Scientist: How does a small protein grip a surface that mixes acidic side chains, which are costly to pull out of water, with nonpolar ones that favor burial? That is the problem at this site on a response regulatory domain-containing protein from Methylobacteriaceae.

The target sequence is: MQQTVSSGGAYGVQVLIAGRHKQWRDDVAAQLRRAGFAPTTVDCGVDAMTVLALGLPVDVLVTESSLSGELGSVELALEARALRPDLPIILASDGCREQVEAAELQADDLYVVAAERTDAVASTVREALNARI

The starting design, a minibinder of 71 residues, is: MKRKEFLRAMNGMKEHFEKRDGKIIKEIKVIFDEDDRPLSIEVERPKEKRSVRLFRMIMTRIIEIDIEANQ

Predicted complex (target, then binder):
Amino acid sequence: MQQTVSSGGAYGVQVLIAGRHKQWRDDVAAQLRRAGFAPTTVDCGVDAMTVLALGLPVDVLVTESSLSGELGSVELALEARALRPDLPIILASDGCREQVEAAELQADDLYVVAAERTDAVASTVREALNARI
Amino acid sequence: MKRKEFLRAMNGMKEHFEKRDGKIIKEIKVIFDEDDRPLSIEVERPKEKRSVRLFRMIMTRIIEIDIEANQ
Repeated sequence: MQQTVSSGGAYGVQVLIAGRHKQWRDDVAAQLRRAGFAPTTVDCGVDAMTVLALGLPVDVLVTESSLSGELGSVELALEARALRPDLPIILASDGCREQVEAAELQADDLYVVAAERTDAVASTVREALNARI
Repeated sequence: MKRKEFLRAMNGMKEHFEKRDGKIIKEIKVIFDEDDRPLSIEVERPKEKRSVRLFRMIMTRIIEIDIEANQ
């Protein structure tokens, strides 16, 4: 192990997972842990913004199209990107065209996966990180 | 979470929302306990914009999480 690996390798890539459905969050988190990522889960947009507001390390945001509470997934993506312009964001969409269109108006680095494809999230995270400068 | 860390997060979120909407928060009052941990936040109540409501909700959640973690 390299002397400097502890700065990156010891902590892993930090992935914030926001989703209303507990089973979905648990499935995505399990897939990400297996891929060597460090997931944190929340069930609503306000809590996702709270993590970001605390300055905690978050390298990727993954949001289910369905979130509890006031701040929905598209709004979360907009607020998170405005707070952290370089943050890659993955939207797990149930096929709703309006959500995809709203998210596409915002920026590059937006990735979309099918919500039922929890097994595809880890590869999408890796792709998003590889594209980041 | 102590006063310094809380104020840093608070000012960051205030700037985040005011960057888009301009100066919309007139007064913020934070009460701290004897250990310098935040207990409550009050934001002056204008006719609320969504960003003021979101700011208050986020800062309230930070306080709630800190209290729960230290109980």

Colleague: Every structure and every effect on binding here comes from computation, and none from measurement. Each trial changes the running best, which at the outset is the starting design. Its placement on the target is uncertain.

Scientist: What does M57V, in the binder's second helix, do?

Colleague: It ranks lower than the start. Valine branches close to the backbone and generally suits a helix less well than methionine, which may matter. Neither design is placed reliably, though, so contacts cannot explain the result.

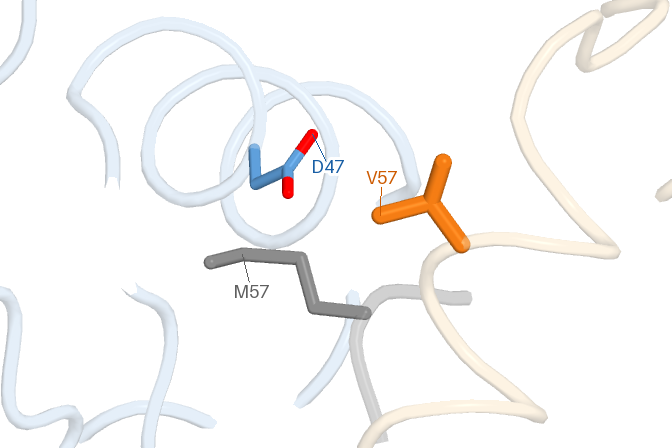
M57V is shown near target D47, with the old side chain in gray, the new one in orange and the target in blue. In every panel, a dashed line is a polar contact in that particular model; the text counts only contacts that most of the models share.

Scientist: And R61K+I62W, farther along that helix?

Colleague: The pair underperforms in silico, so the start stays. Lysine preserves the positive charge, while tryptophan adds considerable bulk. With no dependable model of either complex, this trial alone cannot separate their effects.

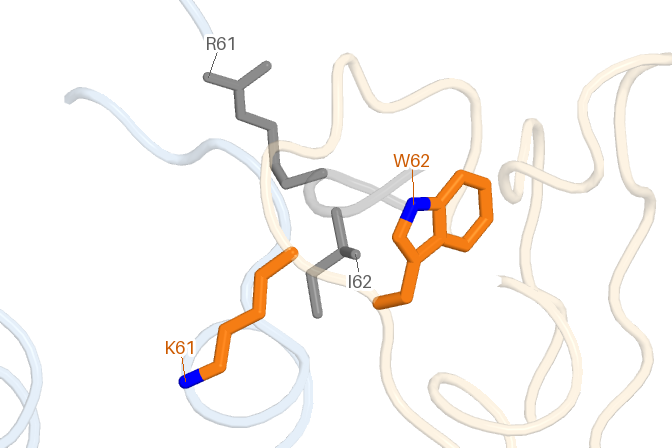
R61K+I62W is shown with no target residue close enough to draw.

Scientist: What about trimming a carbon from the second helix with I58V?

Colleague: Predicted binding is about the same, and the change is not kept. Both side chains are branched and nonpolar, but how either meets the target is unresolved at this stage.

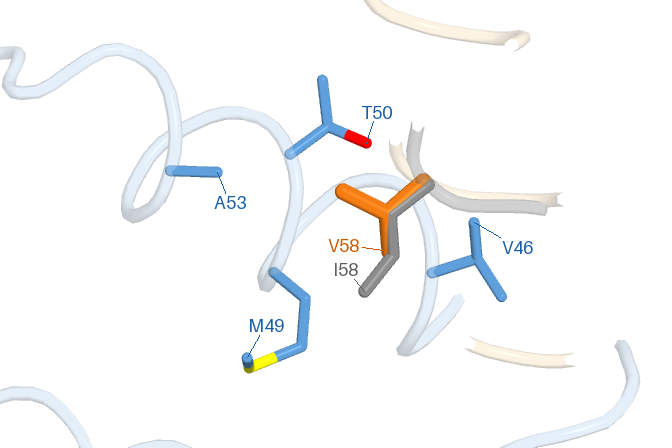
I58V is shown with target V46, M49, T50 and A53.

Scientist: How does R61K fare alone?

Colleague: It ranks about level with the start, which remains the running best. The complex is now clear enough to show binder K61 forming a salt bridge with target D47 and resting against target T50. Since lysine alone is tolerated, tryptophan is the likelier cause of the loss in R61K+I62W.

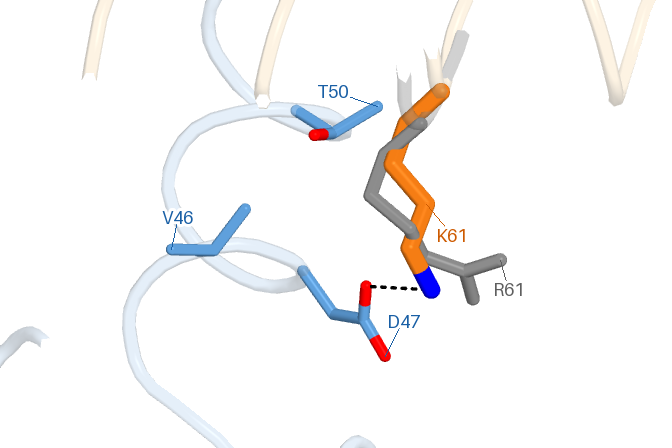
R61K is shown with target V46, D47 and T50.

Scientist: What about the same swap earlier in that helix, R50K?

Colleague: R50K is predicted to improve binding and becomes the running best. Binder K50 makes a salt bridge with target E75 and a hydrogen bond to the backbone of target E70, in a loop. Its charged amino group suits both partners. Arginine is positive too, and its contacts are unknown, so why lysine does better remains open.

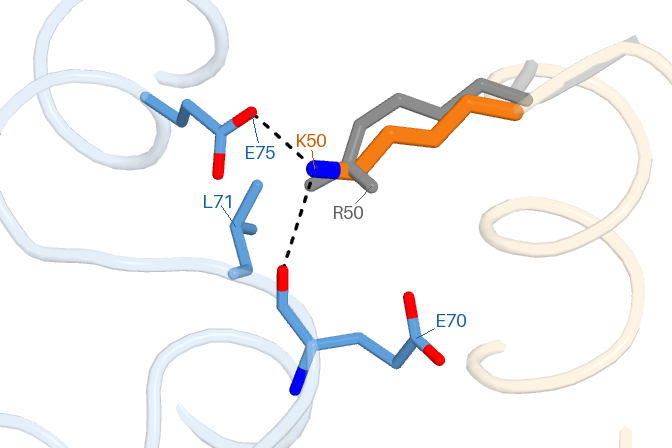
R50K is shown with target E70, L71 and E75.

Scientist: Over in the binder's first helix, what does A9W do?

Colleague: It is expected to hurt and is dropped. Binder A9 only grazes target A53, and with tryptophan there the binder no longer has a reliable placement. The large ring may not fit the available space.

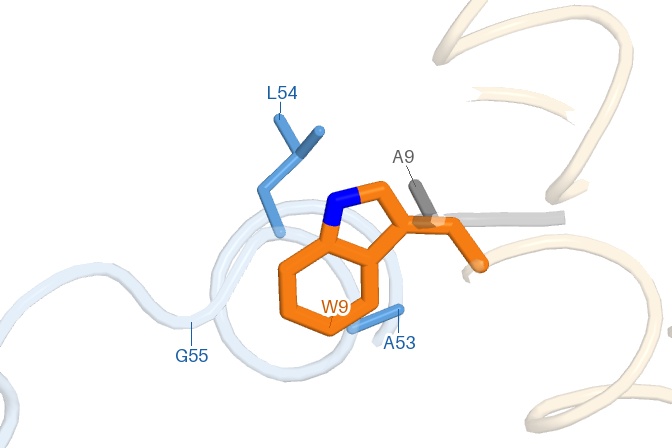
A9W is shown with target A53, L54 and G55.

Scientist: And I62A, in the second helix?

Colleague: It outperforms the running best by a wide margin in silico and is carried forward with R50K. Alanine still sits against target L54, as isoleucine does, and the backbone of binder I58 gains a hydrogen bond to target T50. The smaller side chain plausibly lets the helix settle closer to the target.

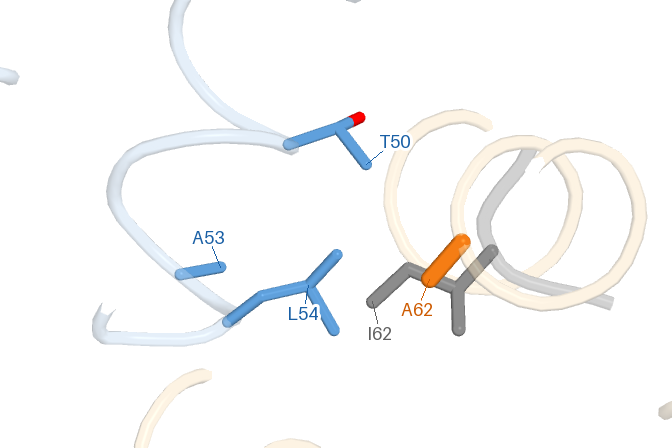
I62A is shown with target T50, A53 and L54.

Scientist: What happens with K50N?

Colleague: Predicted binding is weaker, so lysine stays. Asparagine makes no lasting contact, giving up the salt bridge to target E75 and the hydrogen bond to the target's E70 backbone. Binder R53 also stops packing against E70. A short, neutral side chain seems to lack the reach and charge for this spot.

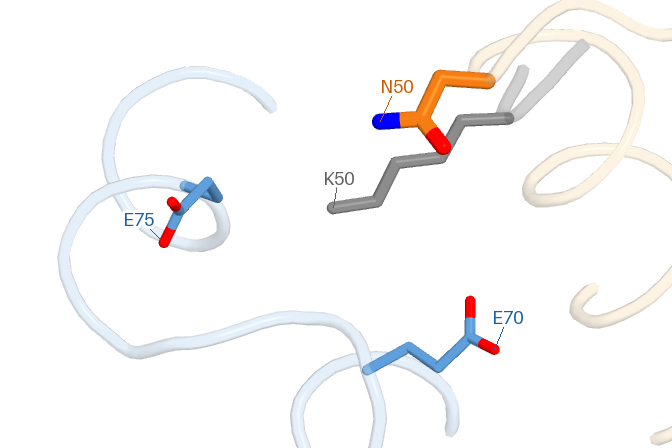
K50N is shown with target E70 and E75.

Scientist: How does A62F compare?

Colleague: It ranks far lower, and alanine is retained. Phenylalanine touches target A53 as well as L54. Elsewhere, binder M13 gains contact with target M49 and binder I65 with target L54, while binder M1 loses its contact with that leucine. Added contacts need not mean a better fit. They don't explain this loss, although alanine's advantage over isoleucine also suggests that bulk here interferes with how the helix sits.

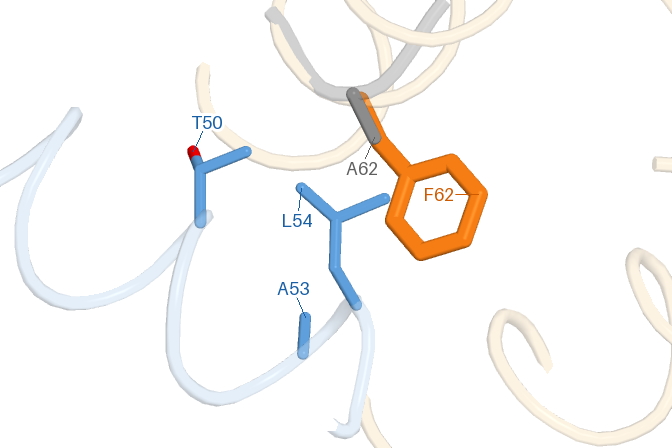
A62F is shown with target T50, A53 and L54.

Scientist: What about changing neighbors in the second helix, M57H+I58L?

Colleague: Together they are predicted to impair binding severely, and neither is kept. Binder M57 lies against target V46 and E70; histidine keeps V46 and hydrogen bonds to E70. Leucine retains binder I58's packing with target M49 and T50 and adds V46, but the backbone hydrogen bond to T50 disappears.

The binder also shifts. Its K50 loses the hydrogen bond to target E70, and its R53 and R61 lose their packing against target E70 and T50, respectively. That wider disturbance may account for the loss, but neither change can be singled out.

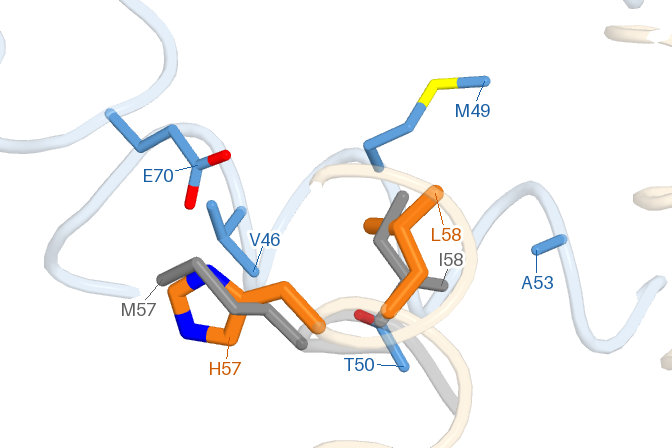
M57H+I58L is shown with target V46, M49, T50, A53 and E70.

Scientist: What does R45P do in a binder loop?

Colleague: The ranking is essentially unchanged, so arginine stays. Neither residue has a persistent contact with the target, and the loop appears to tolerate proline's restricted backbone.

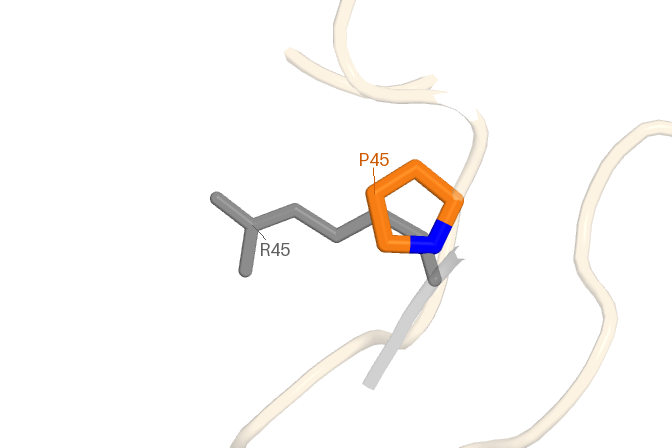
R45P is shown with no target residue near enough to draw.

Scientist: And A9I, in the first helix?

Colleague: That change is expected to help, and it joins the running best. Where alanine just brushes target A53, isoleucine nestles against target L54. Given tryptophan's result in an earlier design, a medium-sized nonpolar side chain seems to reach this patch without crowding it.

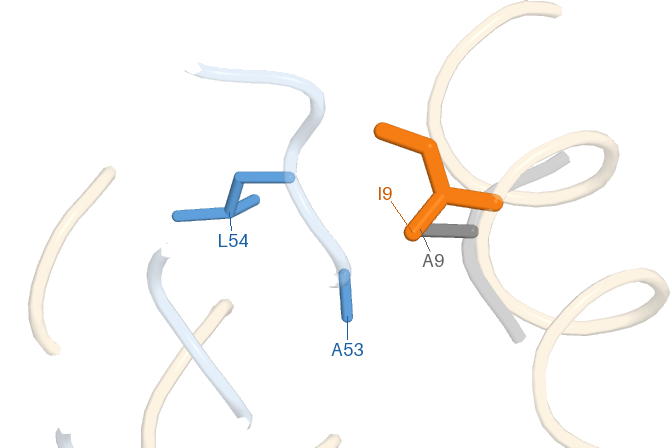
A9I is shown with target A53 and L54.

Scientist: How does R61Y+A62V fare in the second helix?

Colleague: It underperforms badly in silico and is set aside. In the running best, binder R61 forms a salt bridge with target D47 and leans on target T50, while binder A62 meets target L54. The variant cannot be placed with confidence. Tyrosine removes the positive charge and valine enlarges a position that seems to favor small size, so either or both could be responsible.

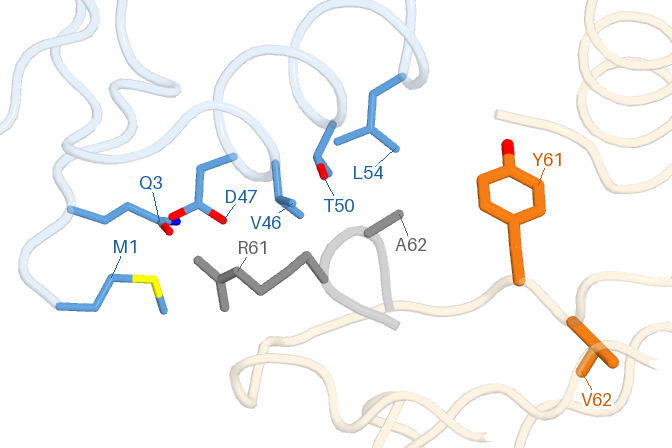
R61Y+A62V is overlaid on the earlier design's pose, with target M1, Q3, V46, D47, T50 and L54.

Scientist: What about M13E+R20P, in the first helix?

Colleague: Predicted binding is much weaker, and the pair is discarded. Beforehand, binder M13 contacts target A53 and L83, and binder R20 forms a salt bridge with target E79. Afterward, the binder's position is uncertain. Glutamate would bring charge to a nonpolar patch, while proline removes a positive charge and can disrupt a helix. The trial cannot say which matters more.

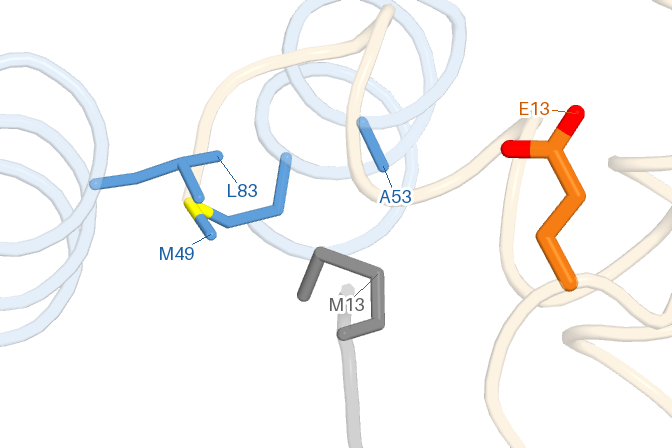
M13E is overlaid on the earlier design's pose, with target M49, A53 and L83.

Scientist: And E15D+V52A, with a change in each of those helices?

Colleague: This pair ranks higher, and both changes are carried forward. Neither position touches the target consistently, before or after, so the contacts offer no explanation. An effect on the binder's own fold is possible, but neither change can take the credit alone.

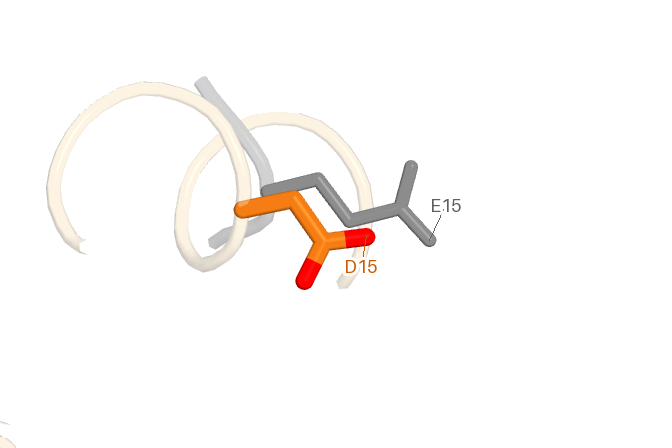
E15D is shown with no target residue close enough to draw.

Scientist: What happens with F17L, in the first helix?

Colleague: It is expected to hurt substantially, so phenylalanine stays. The ring of binder F17 lies against target E79, which leucine hardly reaches. Binder H16 also loses its packing against target E79, as does binder R53 against target E70. Glutamate has a nonpolar stretch below its charged tip, and the broad ring may cover that while supporting the surrounding interface.

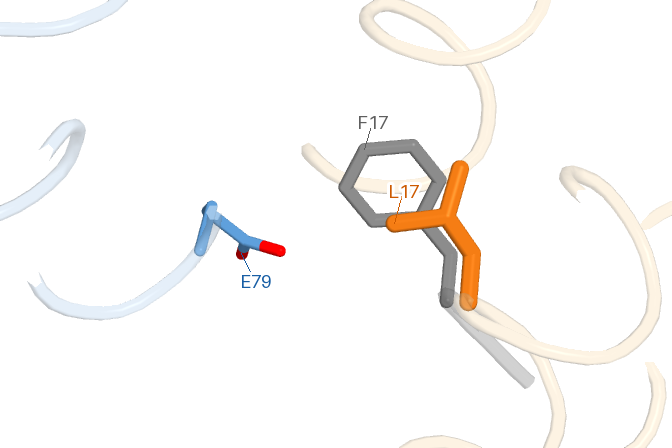
F17L is shown with target E79.

Scientist: How does R53H, in the second helix, compare?

Colleague: It performs about equally in silico and is not adopted. Arginine packs against target E70 and forms a salt bridge with it, whereas histidine offers a hydrogen bond. That glutamate apparently accepts either kind of polar partner.

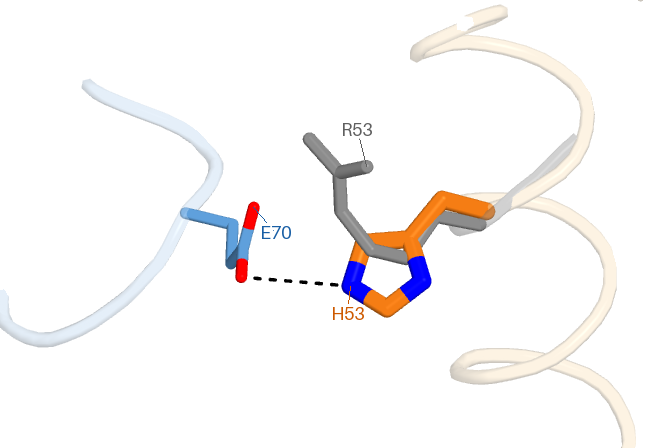
R53H is shown with target E70.

Scientist: Which design is best overall?

Colleague: The one carrying A9I+E15D+R50K+V52A+I62A. It ranks far higher than the start, and its interface is predicted with confidence.

Its sequence is: MKRKEFLRIMNGMKDHFEKRDGKIIKEIKVIFDEDDRPLSIEVERPKEKKSARLFRMIMTRAIEIDIEANQ

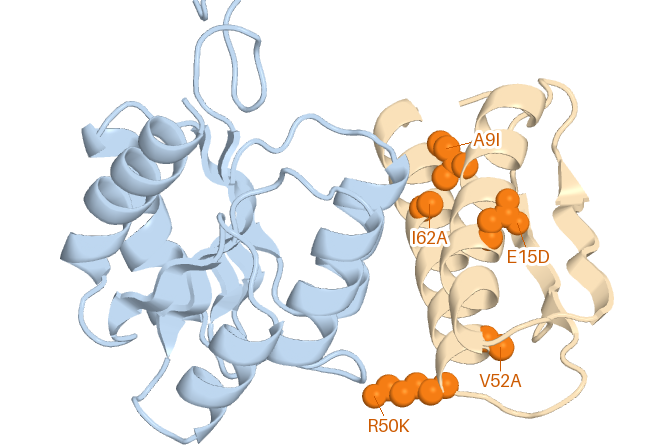
The whole final complex is shown with the target in pale blue, the binder in pale orange and the side chains that differ from the start as orange spheres.

Scientist: So what does this target want from a binder?

Colleague: The predictions favor two helices that fit its nonpolar surface closely and supply partners for its acids. Binder M1, I9, A62 and I65 gather around target L54, with a medium nonpolar side chain preferred at position 9 and a very small one at 62. Binder M13 covers target A53 and L83, binder M57 and I58 cover target V46, M49 and T50, and the binder's own L54 meets target L71.

Among the acids, target E75 pairs with binder K50, target E70 with binder R53, and target D47 with binder R61. Histidine appears acceptable at 53, as does lysine at 61, at least in the starting design. Target E79 takes a salt bridge from binder R20, a hydrogen bond from binder H16 and packing from binder F17, where the aromatic ring is strongly favored over leucine.

In the binder, the predictions argue against large rings at 9 or 62 and a short, neutral residue at 50. They also suggest keeping M57 and, less certainly because the changes come in pairs, avoiding leucine at 58, tyrosine at 61, an acid at 13 and proline at 20.